# Side-chain replacements in an antibody Fv against CcdA

The target is cytochrome C biogenesis protein CcdA: MAEYIQLFTTTESRDLAEMISREVVEKRLAACAQVLGPITSTYWWKEEVEKTEEWLCMMKSRRDLFNELEETIKEIHPYEVPEIVAVPIVLGSPSYLEWLGQEIKPG

The starting Fv, with heavy (HC) and light (LC) chains each numbered sequentially, is: VH: QITLKESGPTLVKPTQTLTLTCTVSGFKLAAANMNWIRQPPGKALEWLGVIWWDLDTNYNAAFMSRLTITKDNSKNQVVLTMNNMDPVDTATYYCARLKKSKRSYISAYWGQGTLVTVSS VL: DIQMTQSPSSLSASVGDRVTITCKASQDIKDVLAWYQQKPGKAPKLLIYDAKPLRTGVPDRFSGSGYGTDFTFTISSLQPEDIATYFCQQTKEFPWTFGQGTKLEIK

Predicted complex (target, then binder):
Amino acid sequence: MAEYIQLFTTTESRDLAEMISREVVEKRLAACAQVLGPITSTYWWKEEVEKTEEWLCMMKSRRDLFNELEETIKEIHPYEVPEIVAVPIVLGSPSYLEWLGQEIKPG
Amino acid sequence: QITLKESGPTLVKPTQTLTLTCTVSGFKLAAANMNWIRQPPGKALEWLGVIWWDLDTNYNAAFMSRLTITKDNSKNQVVLTMNNMDPVDTATYYCARLKKSKRSYISAYWGQGTLVTVSS
Amino acid sequence: DIQMTQSPSSLSASVGDRVTITCKASQDIKDVLAWYQQKPGKAPKLLIYDAKPLRTGVPDRFSGSGYGTDFTFTISSLQPEDIATYFCQQTKEFPWTFGQGTKLEIK
């Protein structure tokens, strides 16, 4: 249904998140990328709850570019199984969505 | 496709310095963490050291006094330098791309290795 | 340094057999253990990380278990292509250390 997506990945440092951001925008795989952090990531590891500091990279793109985005992120990301998830953009201002579509490569 | 290839001399004399180059493609070396690992003939693998994406290093203490690992991101190269070679250092030398799982650091992609023989 | 001791050092088995290899750490490494397969003349290949999860593309006849100091690697039904030397590795603390290996042959 939704044509556009908000993609997320997390990294252990701001510099790595910024490398991902630059690469995906330069390749026209994302219209923009935003780096947010530091964030506290909390999760179970075996029988212990762990907390780590990470940086969130948020990318706006088109659904059909997900596989290329995933591949590009994995080329940079140091984790074997990195967090790479997407949510649909269900609504956006029409002029903003038009700009988003114009800034990314055709499908 | 990720590739790693070790290159350098295959024969070194005792006391000489070994320099090996790992040339990579298919990933961004600037963001990568890289291992050097060796395997003496018929023996266990030995971890030598890691160079992190930010160029920091950790070395195995057994080799630390004569080992240097550097990374040139613009050339896609990781370089191992090992001083004062001895016949016991005869081994196949591997570079590997390090990845992290939840807890483990894992050598996810390996070069084919290069045999270095140390003899007079 | 954490020493990793594998047993047996070699073994022969028939196609279809269940094969078990053990790895013992000299100190608690929790589940920070990987298993590698090395075929003759080739570089090692990662099979299992964090003691149990299989790497993508690894057949499900391979399995791992353990926590703390005692770890087990199992091939549920040996295939001809499984001829190799198998190594465990801990990365809980520096220096990262490998077991001495287990050479597996087909009868």

All structures and binding changes described here are a computational model's predictions, not experimental observations.

## The CDR2 loops and the middle of HC CDR3

The predicted effect of HC Trp53Tyr/LC Pro53Ile on binding, judged against the starting design, is an improvement. HC Trp53 lies against target Ser13, Asp15, Leu16 and Met19. Tyrosine keeps the three helix contacts and hydrogen-bonds to Ser13, so a ring with a polar tip may suit this partly polar patch. LC position 53 has no steady contact before or after, although LC Tyr49 now meets target Glu80. Neither replacement can be credited alone, and together they become the working design.

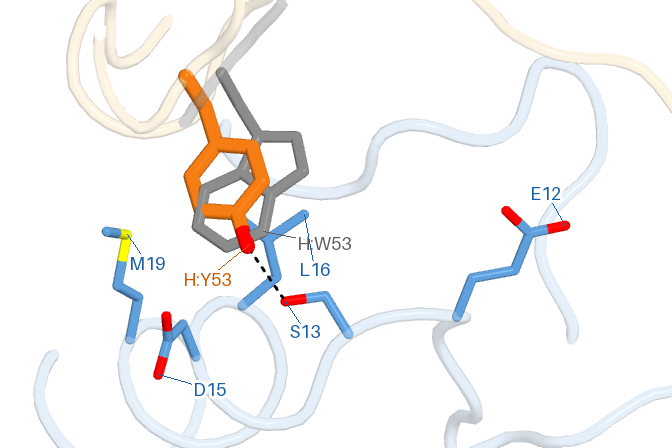
HC Trp53Tyr near target Ser13, Asp15, Leu16 and Met19, with the old side chain gray, the new one orange and target residues blue. These views use one predicted model apiece and draw its polar contacts as dashes; some don't hold up in repeat predictions, and the text doesn't count them.

Benchmarked against the working design, the HC Lys102Pro/HC Ile106Leu variant ranks higher for predicted binding. HC Lys102 touches only target Trp45, whereas proline rests against both Tyr43 and Trp45. Its compact ring plausibly fits these aromatics and steadies the loop. HC Leu106 meets target Glu80 as isoleucine does, while HC Arg103 and LC Asp50 gain hydrogen bonds to target Trp45 and LC Asp31 loses one. Both replacements are carried forward.

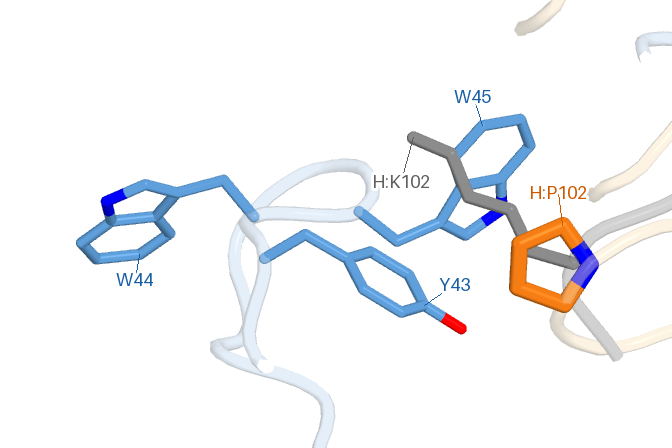
HC Lys102Pro beside target Tyr43, Trp44 and Trp45.

## The target's glutamates and neighboring backbone

For HC Lys28Gly/HC Arg103Thr, the predicted direction of binding is downward. HC Lys28 forms a salt bridge with target Glu23, a backbone hydrogen bond with Glu75 and a contact with Ile76, and glycine keeps none of them. HC Thr103 still engages target Trp45 but lacks arginine's salt bridges to Glu48 and Glu50. Losing charge pairs at two separate sites is a likely cost, and the working design stays as it is.

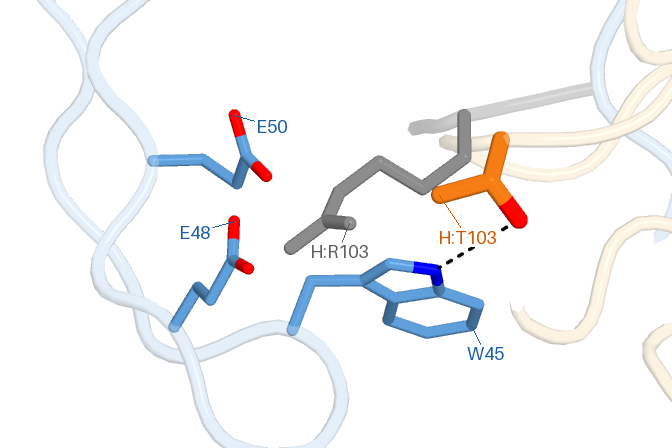
HC Arg103Thr with target Trp45, Glu48 and Glu50.

For the binder carrying HC Ala31Leu/HC Lys99Leu, modelled association is disfavored relative to the working design. HC Leu31 trades alanine's contact with target Ile76 for Leu16, Met19 and Ile20, while nearby HC Phe27 and HC Lys28 lose their hold on target Glu75. HC Leu99 stays against target Pro78 and Glu80 but gives up lysine's hydrogen bond to the His77 backbone. The added hydrophobic contact apparently does not repay these losses, and neither replacement is kept.

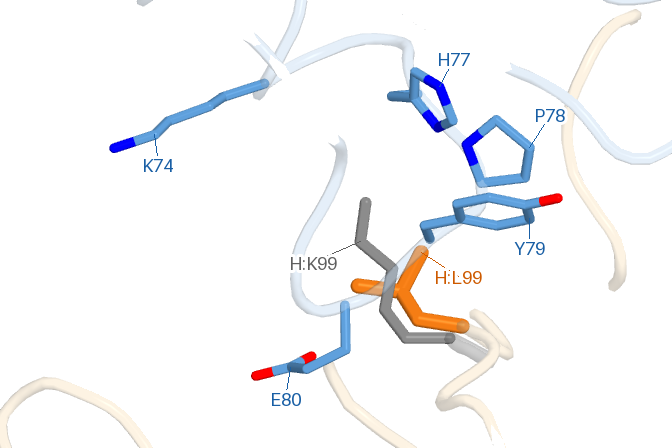
HC Lys99Leu beside target Lys74 and the stretch from His77 to Glu80.

One would expect the HC Arg97Lys/LC Asp50Ile variant to bind more weakly than the working design. HC Arg97 hydrogen-bonds to the backbone of target Glu75, whereas the shorter lysine has no steady partner. LC Ile50 keeps the backbone hydrogen bond to target Lys46, but its nonpolar side chain cannot reproduce aspartate's bond to Trp45. The pairing leaves open which change matters, and both are set aside.

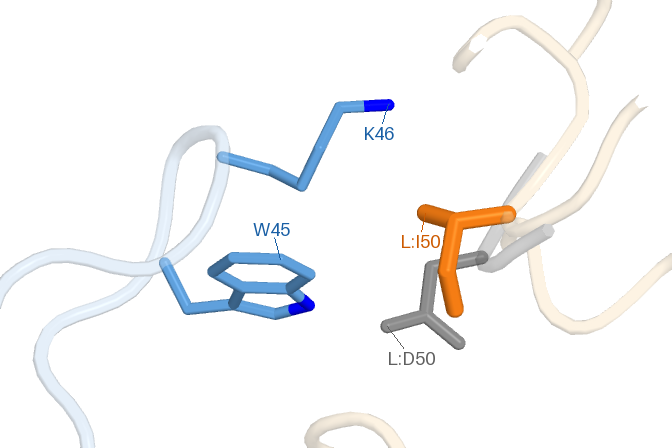
LC Asp50Ile next to target Trp45 and Lys46.

The computed effect of HC Lys28Gln/LC Asp31Phe on binding is a reduction from the working design. HC Gln28 preserves the contacts with target Glu75 and Ile76, but the Glu23 salt bridge becomes a hydrogen bond. LC Phe31 lies against target Trp45 and Lys46 in place of aspartate's salt bridge to Lys46, and HC Arg103 loses its contacts with target Trp45. Neutral contacts seem a poor exchange for complementary charges here, and the variant is dropped.

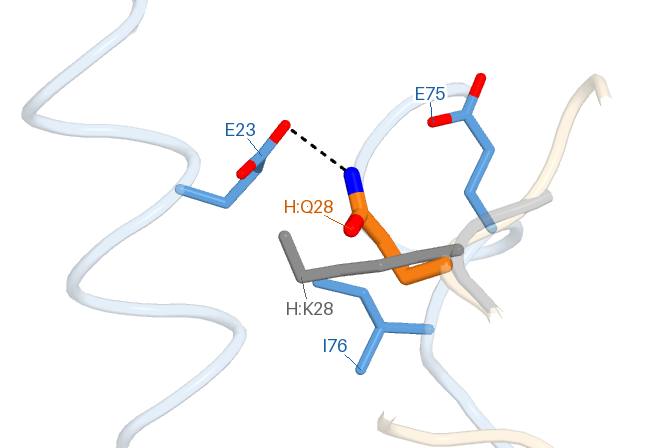
HC Lys28Gln with target Glu23, Glu75 and Ile76.

## Across the three HC loops

Benchmarked against the working design, HC Ala31Lys/HC Arg103His ranks far lower for predicted binding. The model cannot place this variant on the target reliably, so there are no new contacts to interpret. Lysine may be too large where HC Ala31 meets target Ile76, and the shorter, mostly neutral histidine is unlikely to match the salt bridges from HC Arg103 to target Glu48 and Glu50. Neither is adopted.

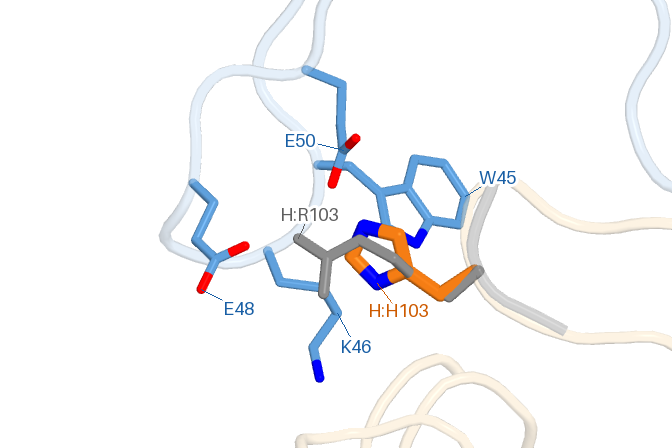
HC Arg103His, laid onto the working design's pose, near target Trp45, Lys46, Glu48 and Glu50.

With HC Tyr53Val/HC Arg97Lys, predicted binding moves sharply downward. HC Val53 only grazes target Leu16, giving up tyrosine's hydrogen bond to Ser13 and its spread over Asp15 and Met19. HC Lys97 again fails to engage the backbone of target Glu75. The uncovered helix patch and the new lysine may both contribute, but their shares cannot be separated. The working design is unchanged.

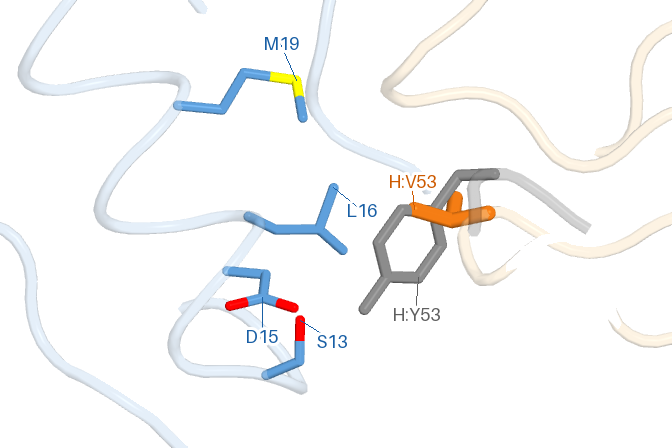
HC Tyr53Val facing target Ser13, Asp15, Leu16 and Met19.

For the binder carrying HC Gly26Lys/HC Lys99Trp, computed association is strongly disfavored relative to the working design. HC position 26 hardly reaches target Glu75 with either residue. HC Trp99 retains only the contact with target Glu80, losing His77, Pro78 and Tyr79. Target Glu80 also loses its backbone hydrogen bond with HC Lys100 and its contact with HC Leu106, suggesting that the bulky indole disturbs the pairing of the two loops. The variant is discarded.

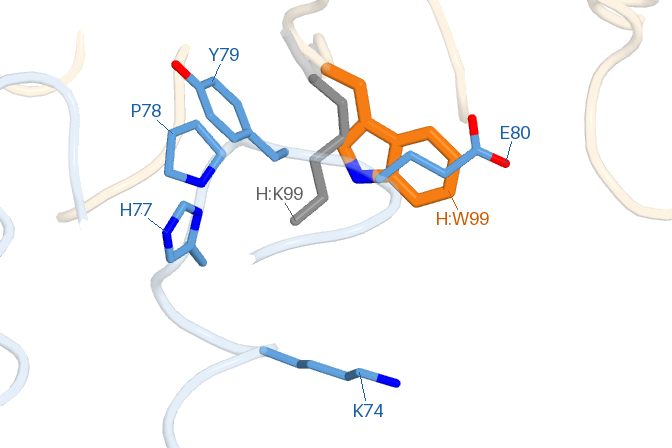
HC Lys99Trp beside target His77, Pro78, Tyr79 and Glu80.

## LC CDR2 and the Trp45–Lys46 patch

One would expect HC Pro102Trp/LC Asp50Ile to bind more weakly than the working design. HC Trp102 touches the same target residues as proline, Tyr43 and Trp45, so its bulk brings no new partner. LC Ile50 still lies against target Trp45 but lacks aspartate's hydrogen bonds to Trp45 and Lys46. Farther away, HC Lys28 loses its backbone bond with target Glu75, which may reflect a shifted fit. Neither replacement is retained.

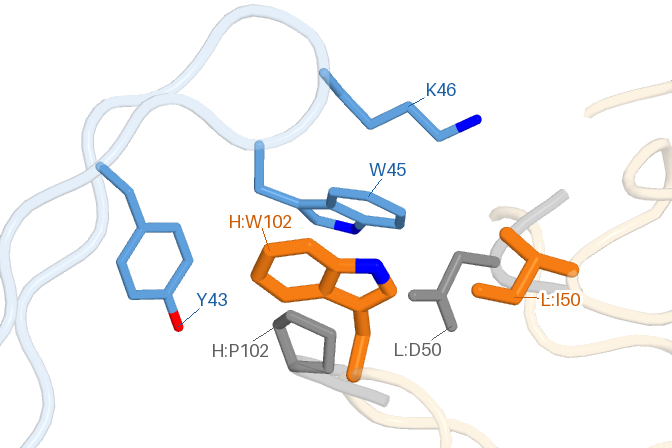
HC Pro102Trp/LC Asp50Ile around target Tyr43, Trp45 and Lys46.

The predicted effect of HC Arg97Leu/LC Lys52Asp on binding, judged against the working design, is an improvement. LC Lys52 pairs with target Glu47 but also lies against the like-charged Lys46, whereas aspartate forms a salt bridge with Lys46. HC Leu97 gives up the hydrogen bond to target Glu75, so that bond is dispensable in this combination. A better charge match at target Lys46 is a plausible reason, though leucine may help in ways the contacts do not show. Both replacements enter the working design.

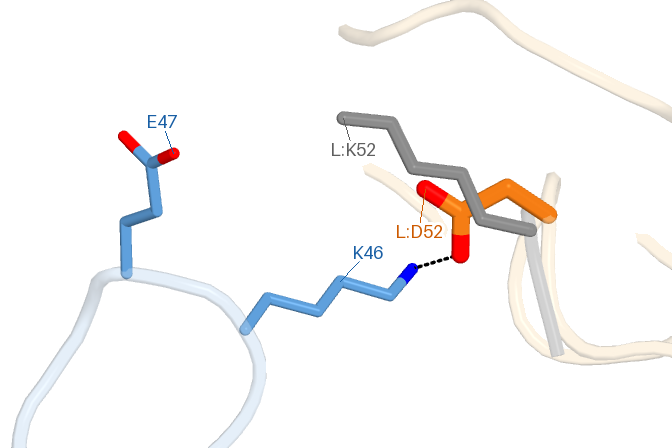
LC Lys52Asp with target Lys46 and Glu47.

## The helical face and the charged patches

Benchmarked against this working design, HC Gly26Tyr/HC Tyr53Glu ranks about equally for predicted binding. HC Tyr26, like glycine, only skims target Glu75. HC Glu53 loses tyrosine's contacts with target Ser13 and Asp15 and scarcely reaches Leu16. Gains elsewhere may compensate: HC Lys100 forms a salt bridge with target Glu12, HC Phe27 meets target Ile76, and HC Pro102 meets target Tyr43. A ring at HC position 53 is thus not always required, but the working design stands.

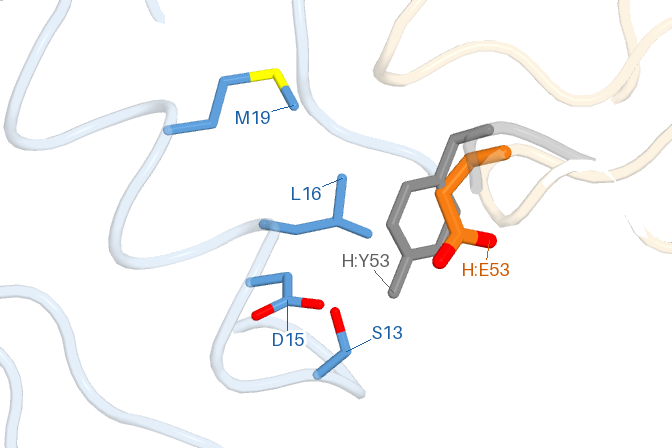
HC Tyr53Glu near target Ser13, Asp15, Leu16 and Met19.

For HC Lys28Gly/HC Arg103Tyr, the direction of modelled binding is downward. HC Gly28 keeps the backbone bond with target Glu75 this time, but loses Glu23 and Ile76. HC Tyr103 touches target Trp45, Lys46 and Glu50 and hydrogen-bonds to Glu50 and the Trp45 backbone, yet the salt bridges to Glu48 and Glu50 are gone. These neutral contacts apparently cannot offset the combined losses, and the pair is left behind.

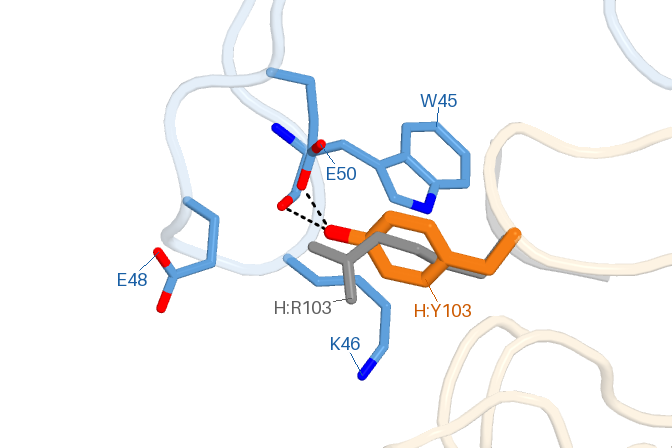
HC Arg103Tyr among target Trp45, Lys46, Glu48 and Glu50.

For the binder carrying HC Leu106Ile/LC Asp31Arg, predicted association is disfavored relative to the working design. Either isomer at HC position 106 touches target Glu80, so the contacts reveal no difference there. LC Arg31 remains beside target Lys46 but turns a salt bridge into a meeting of like charges, and LC Asp50 loses its backbone bond to the same lysine. Repulsion is a reasonable explanation, though it is not tested alone. Neither change is kept.

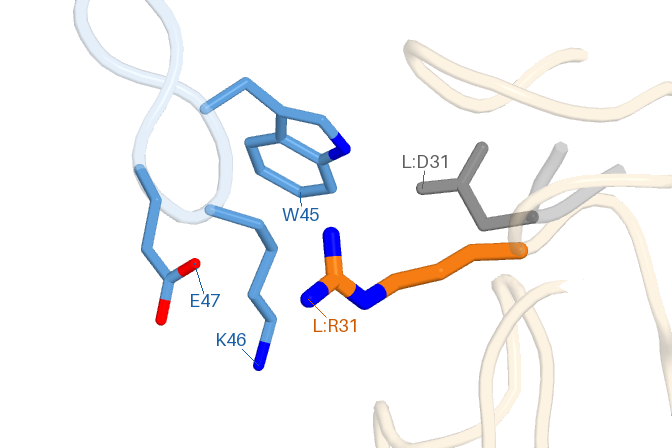
LC Asp31Arg beside target Trp45, Lys46 and Glu47.

One would expect HC Lys28Phe/HC Ala31Gly to bind more weakly than the working design. HC Phe28 keeps the contacts with target Glu75 and Ile76, but can only lean against Glu23, where lysine pairs with its charge. Without alanine's methyl group, HC Gly31 makes only glancing contact with target Leu16, Met19 and Ile76. Both the missing charge and the looser fit may count, and the variant is set aside.

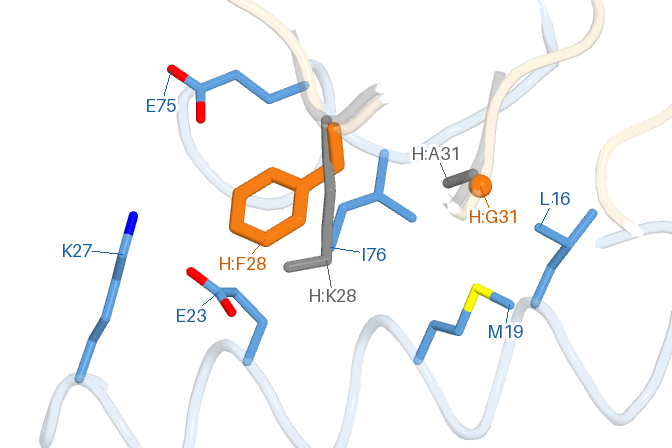
HC Lys28Phe/HC Ala31Gly with target Leu16, Met19, Glu23, Glu75 and Ile76.

The computed effect of HC Tyr53Gln/HC Arg103Lys on binding, judged against the working design, is a reduction. HC Gln53 keeps none of tyrosine's contacts with target Ser13, Asp15 and Leu16, while HC Lys103 preserves the contact with target Trp45 and both salt bridges. This seems to implicate HC position 53, yet glutamate there loses similar contacts in a neutral variant, so the contacts do not fully explain the result. Neither replacement is adopted.

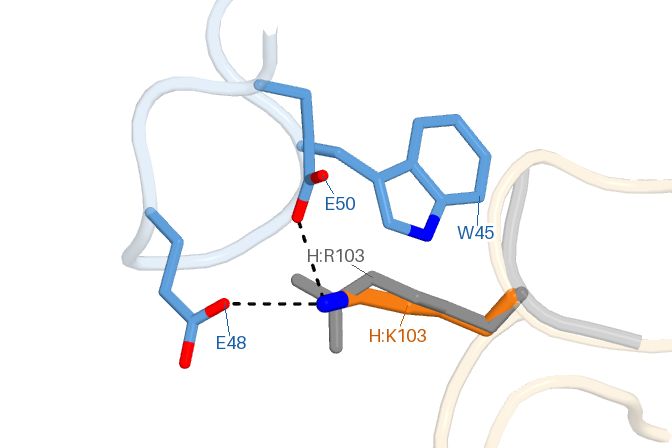
HC Arg103Lys with target Trp45, Glu48 and Glu50.

## The whole interface

The best design overall carries HC Trp53Tyr/Arg97Leu/Lys102Pro/Ile106Leu and LC Lys52Asp/Pro53Ile. It ranks far above the start for predicted binding, and its interface is modelled with confidence.

Its sequence is: VH: QITLKESGPTLVKPTQTLTLTCTVSGFKLAAANMNWIRQPPGKALEWLGVIWYDLDTNYNAAFMSRLTITKDNSKNQVVLTMNNMDPVDTATYYCALLKKSPRSYLSAYWGQGTLVTVSS VL: DIQMTQSPSSLSASVGDRVTITCKASQDIKDVLAWYQQKPGKAPKLLIYDADILRTGVPDRFSGSGYGTDFTFTISSLQPEDIATYFCQQTKEFPWTFGQGTKLEIK

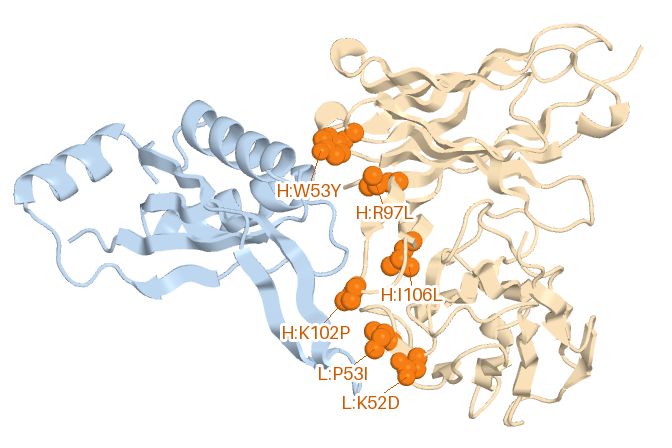
The final complex, with the target pale blue, the binder pale orange and side chains that differ from the start as orange spheres.

Because every variant pairs two replacements, preferences at single positions are inferences. The predictions chiefly favor complementary charges: HC Lys28 against target Glu23, HC Arg103 against target Glu48 and Glu50, and LC Asp31 and LC Asp52 around target Lys46. LC Asp50 adds a backbone hydrogen bond to that lysine, and LC Arg55, which is never varied, pairs with target Glu80.

They also favor close fit over bulk. Small HC Ala31 suits target Ile76, and compact HC Pro102 joins LC Ile53 against target Trp45. Slender HC Lys99 reaches the backbone of target His77, while HC Lys100 pairs backbone to backbone with target Pro78 and Glu80, with HC Leu106 alongside. HC Tyr53 suits the patch around target Ser13 and Leu16, although it is not indispensable, and HC position 97 accepts leucine without any steady target contact.

The changes to avoid, by these predictions, are neutral residues at HC positions 28 and 103, loss of the aspartates at LC positions 31 and 50, hydrophobic replacements at HC position 99, lysine at HC position 97, and either enlarging or removing the side chain of HC Ala31.